Scientist: The target is a TF-B3 domain-containing protein from Triticeae.

Target sequence: MDSRSRIDAAEEARRRQVMDSLGVYDAEWALSKVLEQSDVQAGQNRLLLTKEAVHAGPIPKLFPELDELRDDGMNAENKVSVKVLDAEGREKTVNLRFLNSNKAYRIMGPDWRRLVEVSRMRKGDRLDIYTCRRGDGERCLFVFMSSGQWASGAGNTCRSNGPVLRRPGSAAGHAVVNGSQDDPRPRL

Starting minibinder: MRELTPEELVREFRYTVEKLKKPKVRRAFEALGFDVEDILESEPEDYTSVSAYIHRRIIEEAQ

Here is the predicted structure of the unmutated complex.
Amino acid sequence: MDSRSRIDAAEEARRRQVMDSLGVYDAEWALSKVLEQSDVQAGQNRLLLTKEAVHAGPIPKLFPELDELRDDGMNAENKVSVKVLDAEGREKTVNLRFLNSNKAYRIMGPDWRRLVEVSRMRKGDRLDIYTCRRGDGERCLFVFMSSGQWASGAGNTCRSNGPVLRRPGSAAGHAVVNGSQDDPRPRL
Amino acid sequence: MRELTPEELVREFRYTVEKLKKPKVRRAFEALGFDVEDILESEPEDYTSVSAYIHRRIIEEAQ
């Protein structure tokens, strides 16, 4: 569980510094997903999250009003409006809801699509989601995106936009070489 | 492209759902990477003008 879905300790520390600098607190890693085409597809407008991934983290406890056990099928009460923030300080309002047809969660709404566009998210990228709070306890989500490995091979023509999430070098050039905050790769 | 009214969005959503009942249309959406089941479970207020225009083009090409 922890070794499969987690990042190394140096990157985690860097992410917490970024989150601190943007005024959030109580940040807790919730889950990660390698984005599928339907998560980034224009006209789909949602991120699909498996029940297993969500329940392994803090989301159910932080959002108890999501009742994934409702058997109504037609009721949208399993929904909460929430802010999603990223390392660039972008803020979007999305709906987090339980999806009765697939017994899964989704982040959805036009602002999910807008976040995909401005962040240039692509199939194969890894998205890490944290729960956190800001201000007087407002519940938020915070996201970090990492480029997929395929992006390096197609960088000269690829829409992954290397400057934002470029990896230094190809195979082993990834930032783990030193865990310092000076690692050049965290920029979006 | 023109922003659709709420009434137009509901109409376009219903049109898309109806056309997705046809296997040829469904396969066209799936080939492009759409999650058709998720579209079918969506609500009209989650639909956008961009979605409507994209879906209609796919449907028209598949027919």

Colleague: The structures and effects discussed here come from computer predictions, and real binding may differ.

Scientist: Should I prioritize D35N with E41N? The binder's loop residue D35 forms a salt bridge with target R46, and its helix residue E41 rests against target S101.

Colleague: No, predicted binding falls. N41 still meets S101 and N35 keeps a backbone hydrogen bond to target Q44, but the R46 bridge disappears. Losing negative charge beside a basic surface may be the cost, though the two replacements aren't separated.

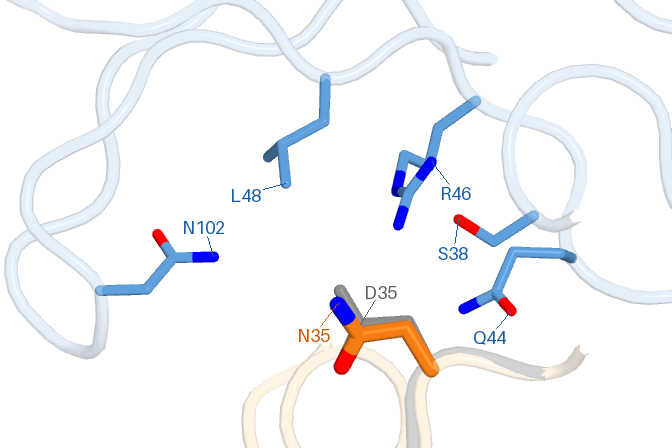
D35N near target Q44 and R46, with the old side chain gray, the new one orange and target residues blue. Here and below, any dashes link polar atoms that lie close in one sampled model; the text follows the consensus of the predictions, so the two can differ.

Scientist: Would S42M disrupt binding? This loop serine only grazes target R106.

Colleague: Yes, severely in the prediction, which finds no reliable bound arrangement. So faint a contact doesn't explain that; perhaps the loop cannot accommodate methionine's bulk.

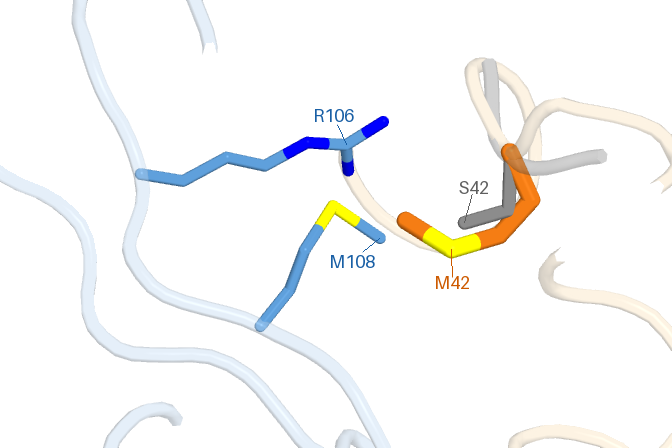
S42M laid onto the earlier pose, near target R106 and M108.

Scientist: Does F34I with D35P make a weaker binder? Loop residue F34 lies across target Q41 through Q44, while D35 holds Q44 and R46.

Colleague: Yes, it is predicted to be far weaker, with no dependable placement. The pair removes a broad aromatic surface and a charge, and proline lacks a backbone NH. Any of these could matter.

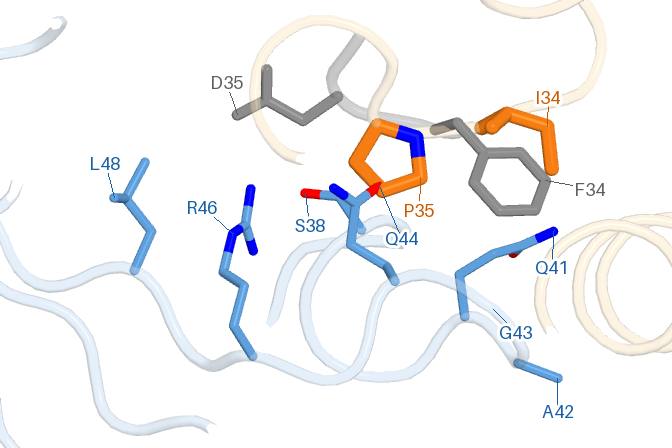
F34I and D35P laid onto the earlier pose, near target Q41 through Q44 and R46.

Scientist: Should I prioritize S51A with I54V? In the binder's fourth helix, S51 touches target G43 and hydrogen-bonds to N45, while I54 sits against target A42.

Colleague: No, expected binding drops. A51 still meets G43 but has no hydroxyl for N45, and the shorter V54 hardly reaches A42. Together they probably loosen the fit against this target loop.

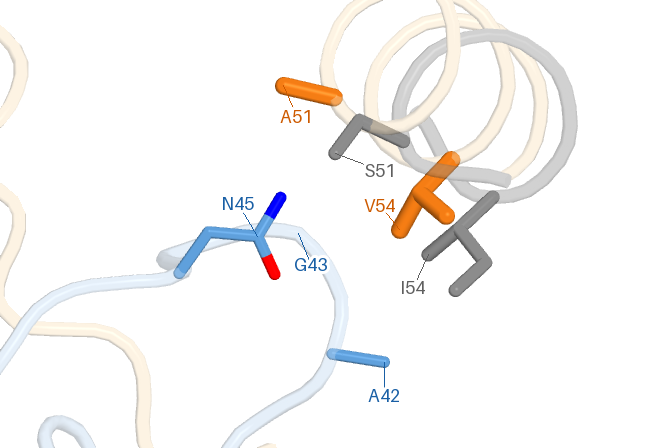
S51A and I54V beside target A42, G43 and N45.

Scientist: Would D38N disrupt binding? D38, in the third helix, hydrogen-bonds to target Q44 and forms salt bridges with R46 and R106.

Colleague: No, it enhances predicted binding, making this the best design so far. N38 lies against both arginines and hydrogen-bonds to R106, while binder D46 gains a backbone hydrogen bond to target N45. Giving up salt bridges is not an obvious gain, but a neutral amide may let this acidic stretch settle better.

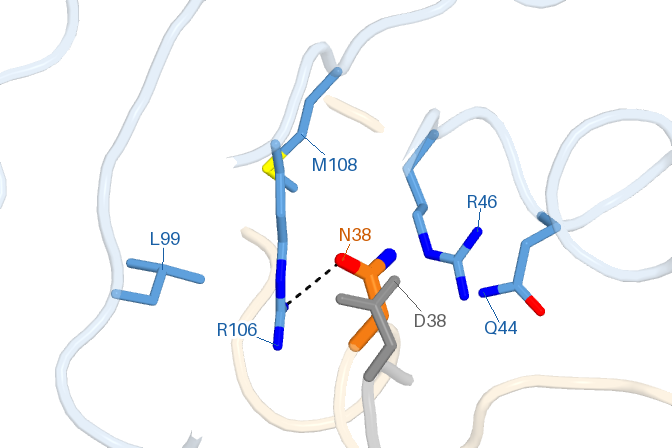
D38N among target Q44, R46 and R106.

Scientist: With N38 kept, does E43N with S51K make a weaker binder? Loop residue E43 pairs with target K79 and R97, and S51 hydrogen-bonds to N45.

Colleague: Yes, much weaker by prediction, and its position on the target becomes uncertain. Removing the acid could forfeit those bridges, while a long, positive lysine may fit poorly at N45.

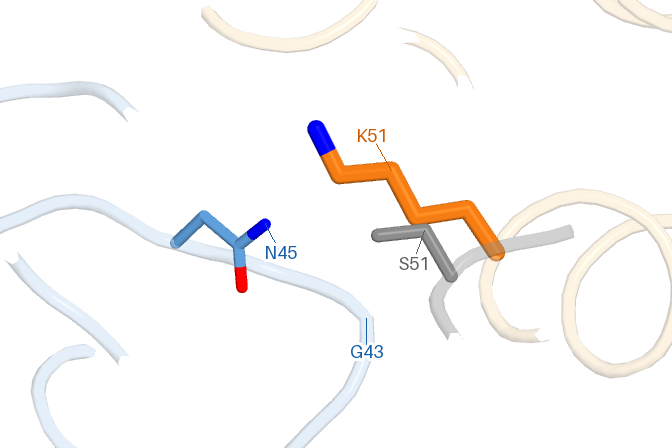
S51K beside target G43 and N45.

Scientist: Should I prioritize V50E? This fourth-helix valine just brushes target A42.

Colleague: No particular reason; computed binding is about the same, so V50 stays. E50 contacts A42 and bridges to target R113, but also approaches the negative E117. Attraction and repulsion may roughly cancel.

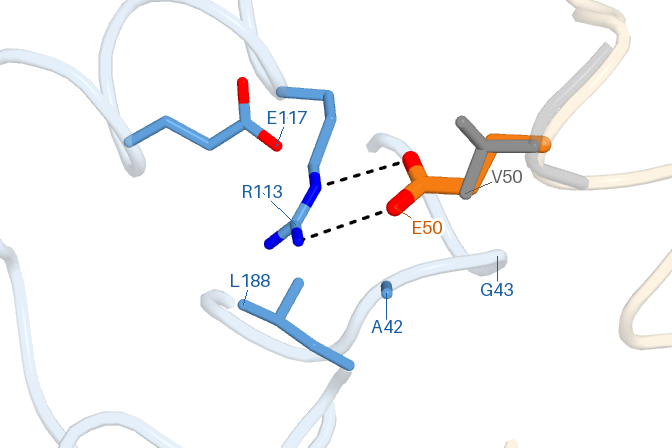
V50E near target A42, R113 and E117.

Scientist: Would L32R with T48D disrupt binding? L32, in the second helix, lightly touches target Q41, and loop residue T48 rests on target P110.

Colleague: No, modelled binding improves, and both join the best design so far. R32 hydrogen-bonds to Q41 through its backbone. D48 keeps the P110 contact and adds a salt bridge to R113, and binder E45 gains a hydrogen bond to target N95. An acid plausibly suits this basic helix, but neither replacement is tested alone.

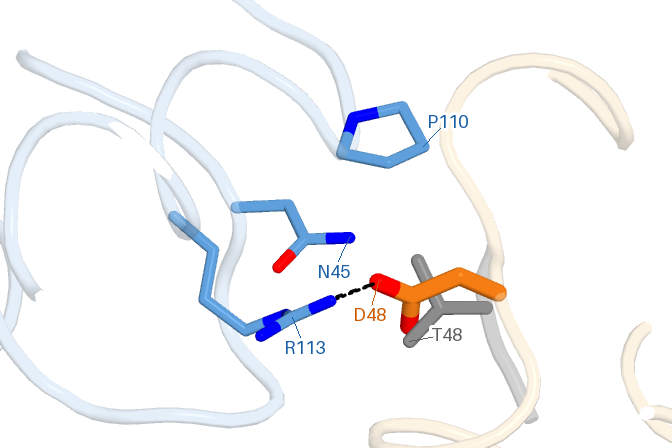
T48D beside target N45, P110 and R113.

Scientist: Does I39A with Y47E make a weaker binder? Third-helix I39 skims target Q44, and loop residue Y47 skims N45 and P110.

Colleague: Yes, the prediction is far weaker. A39 has no consistent contact, E47 remains marginal, and binder E41 loses a bridge to target R106. These changes seem small for such a drop, so the large side chains may support the binder's own fold.

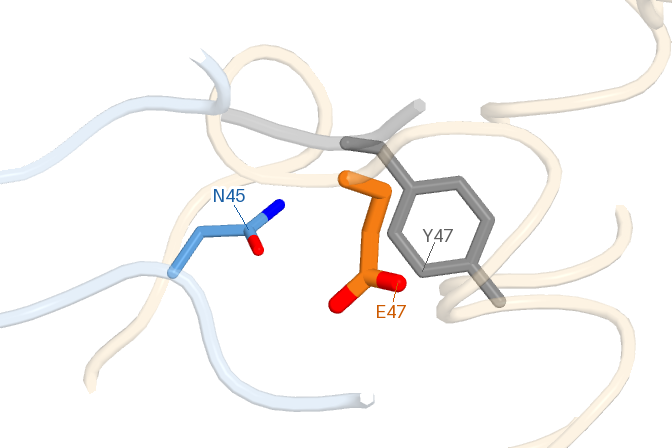
Y47E near target N45.

Scientist: Should I prioritize R14G with V50E? R14, in the first helix, makes no lasting target contact, and V50 now leans on R113.

Colleague: No particular reason; predicted binding hardly moves, and neither is kept. G14 also stays out of the interface. E50 bridges to target R113 and R114, still near E117, while binder D48 switches from R113 to R114. The acids may largely be redistributing partners.

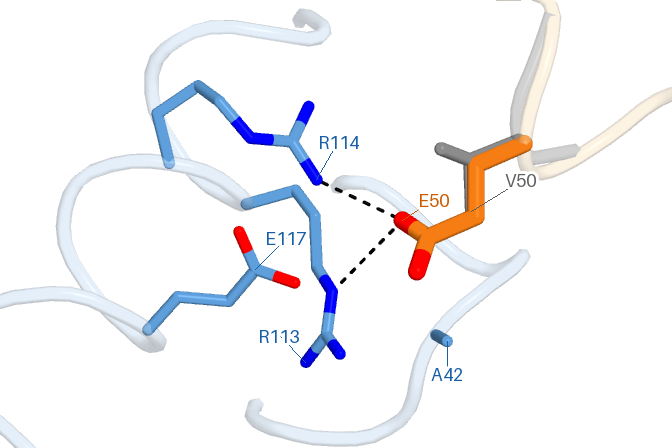
V50E among target A42, R113, R114 and E117.

Scientist: Would N38L with E43P disrupt binding? N38 lies against target R46 and R106, and E43 bridges to K79 and R97.

Colleague: Yes, predicted binding is badly disrupted. The binder shifts, L38 meets R46 and M108, and P43 has no stable partner. Binder E41 and E45 lose bridges too, although D35 gains one to R106. Leucine and proline probably suit this charged surface poorly.

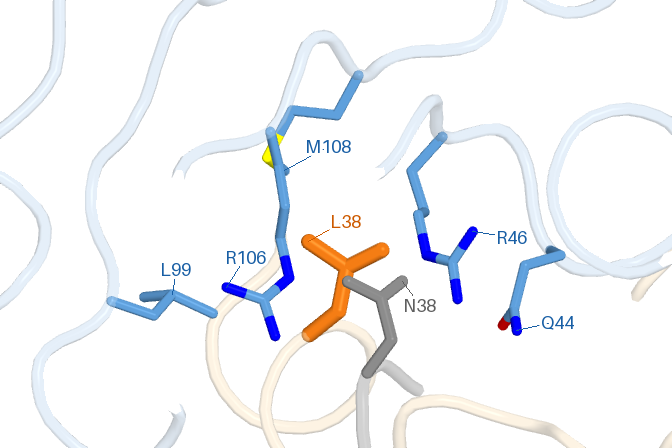
N38L near target R46, R106 and M108.

Scientist: Does E18R with V50E make a weaker binder? First-helix E18 has no regular target partner, and V50 rests against R113.

Colleague: No, a stronger one in the prediction, so both enter the best design so far. E50 again bridges to R113 and R114 near E117, while binder D48 trades its R113 bridge for a hydrogen bond to N45. R18 makes no steady contact. Since V50E changed little before, R18 may help indirectly, but the contacts don't settle it.

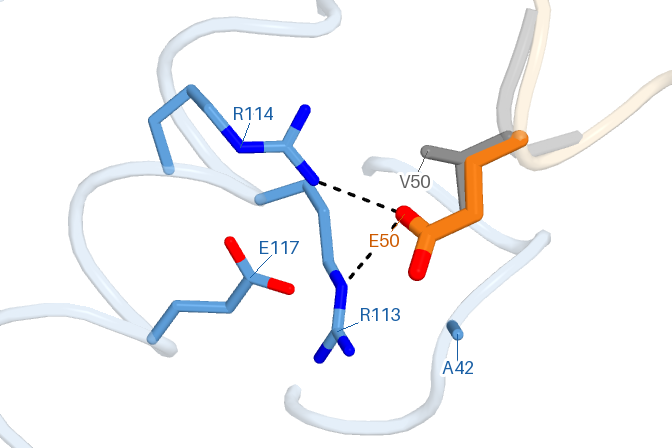
V50E with target A42, R113, R114 and E117.

Scientist: Should I prioritize F34N with D46E? F34 covers target Q41, G43 and Q44. Loop residue D46 touches M108 and hydrogen-bonds through its backbone to N45.

Colleague: No, computed binding declines. N34 hydrogen-bonds to Q41 and Q44, and E46 adds a hydrogen bond to N95 and a bridge to R97, but binder R32 loses its backbone bond to target Q37. The new polar contacts may not repay the lost aromatic packing.

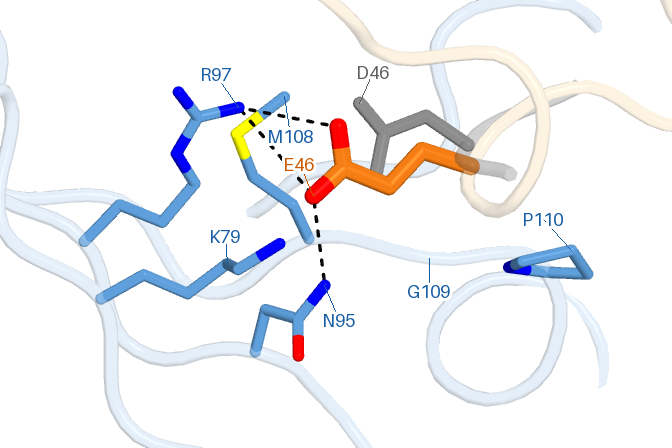
D46E near target N95, R97, M108 and G109.

Scientist: Would E43D disrupt binding? E43 bridges to target K79 and R97.

Colleague: Yes, predicted binding falls sharply. D43 keeps K79 but loses R97. Binder E45 loses its links to K79 and N95, and R32 its bond to Q37. The charge is unchanged, so glutamate's extra reach probably matters.

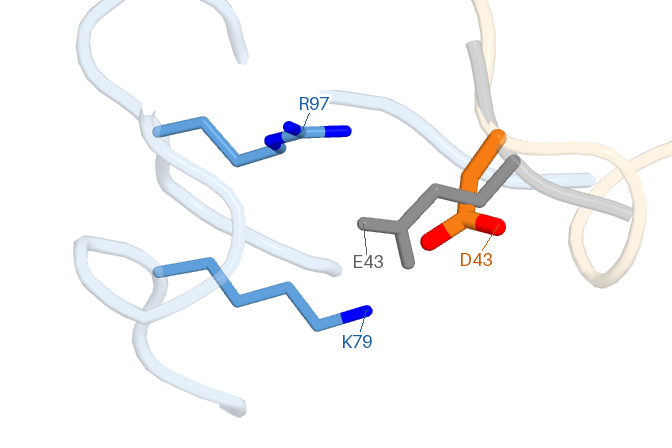
E43D beside target K79 and R97.

Scientist: Does E43D with D46V make a weaker binder? E43 spans target K79 and R97, while D46 contacts N45 and M108.

Colleague: Yes, far weaker as modelled. D43 again bridges only to K79, and V46 loses N45 and M108, merely grazing N95 and P110. E43D alone already does great harm, so valine's share is unclear.

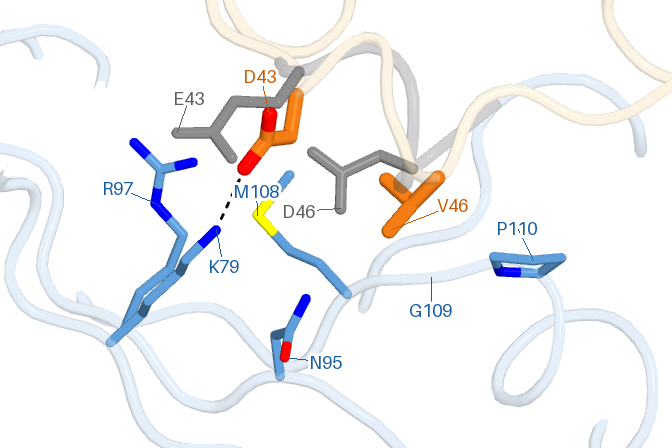
D46V and E43D near target K79, N95, R97 and M108.

Scientist: Which design is best overall?

Colleague: The one carrying E18R, L32R, D38N, T48D and V50E, predicted to bind far better than the start: MRELTPEELVREFRYTVRKLKKPKVRRAFEARGFDVENILESEPEDYDSESAYIHRRIIEEAQ

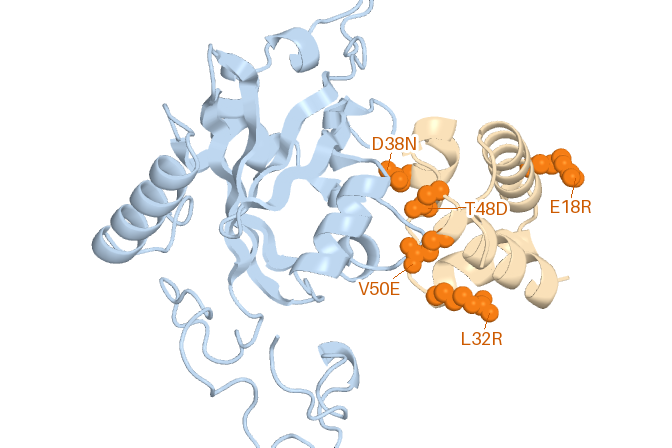
The final complex, with the target pale blue, the binder pale orange and side chains differing from the start as orange spheres.

Scientist: What does this target want from a binder?

Colleague: The predictions favor well-placed acids facing its basic residues. The clearest case is binder E43, long enough to reach target K79 and R97. Binder D35 pairs with R46, E45 with K79, and D48 and E50 with the helix bearing R113 and R114, although E50 alone brings no clear gain. At binder position 38, neutral asparagine is preferred to aspartate.

Against the target's Q41 to N45 loop, the favored design places aromatic F34, hydrophobic I54, a small hydroxyl at S51, and hydrogen bonds from H55 and the backbones of R32 and D46.

The predictions argue against shortening E43 or putting methionine at binder position 42. From paired replacements, they also caution against proline at 35 or 43, lysine at 51, and giving up F34, I39 or Y47.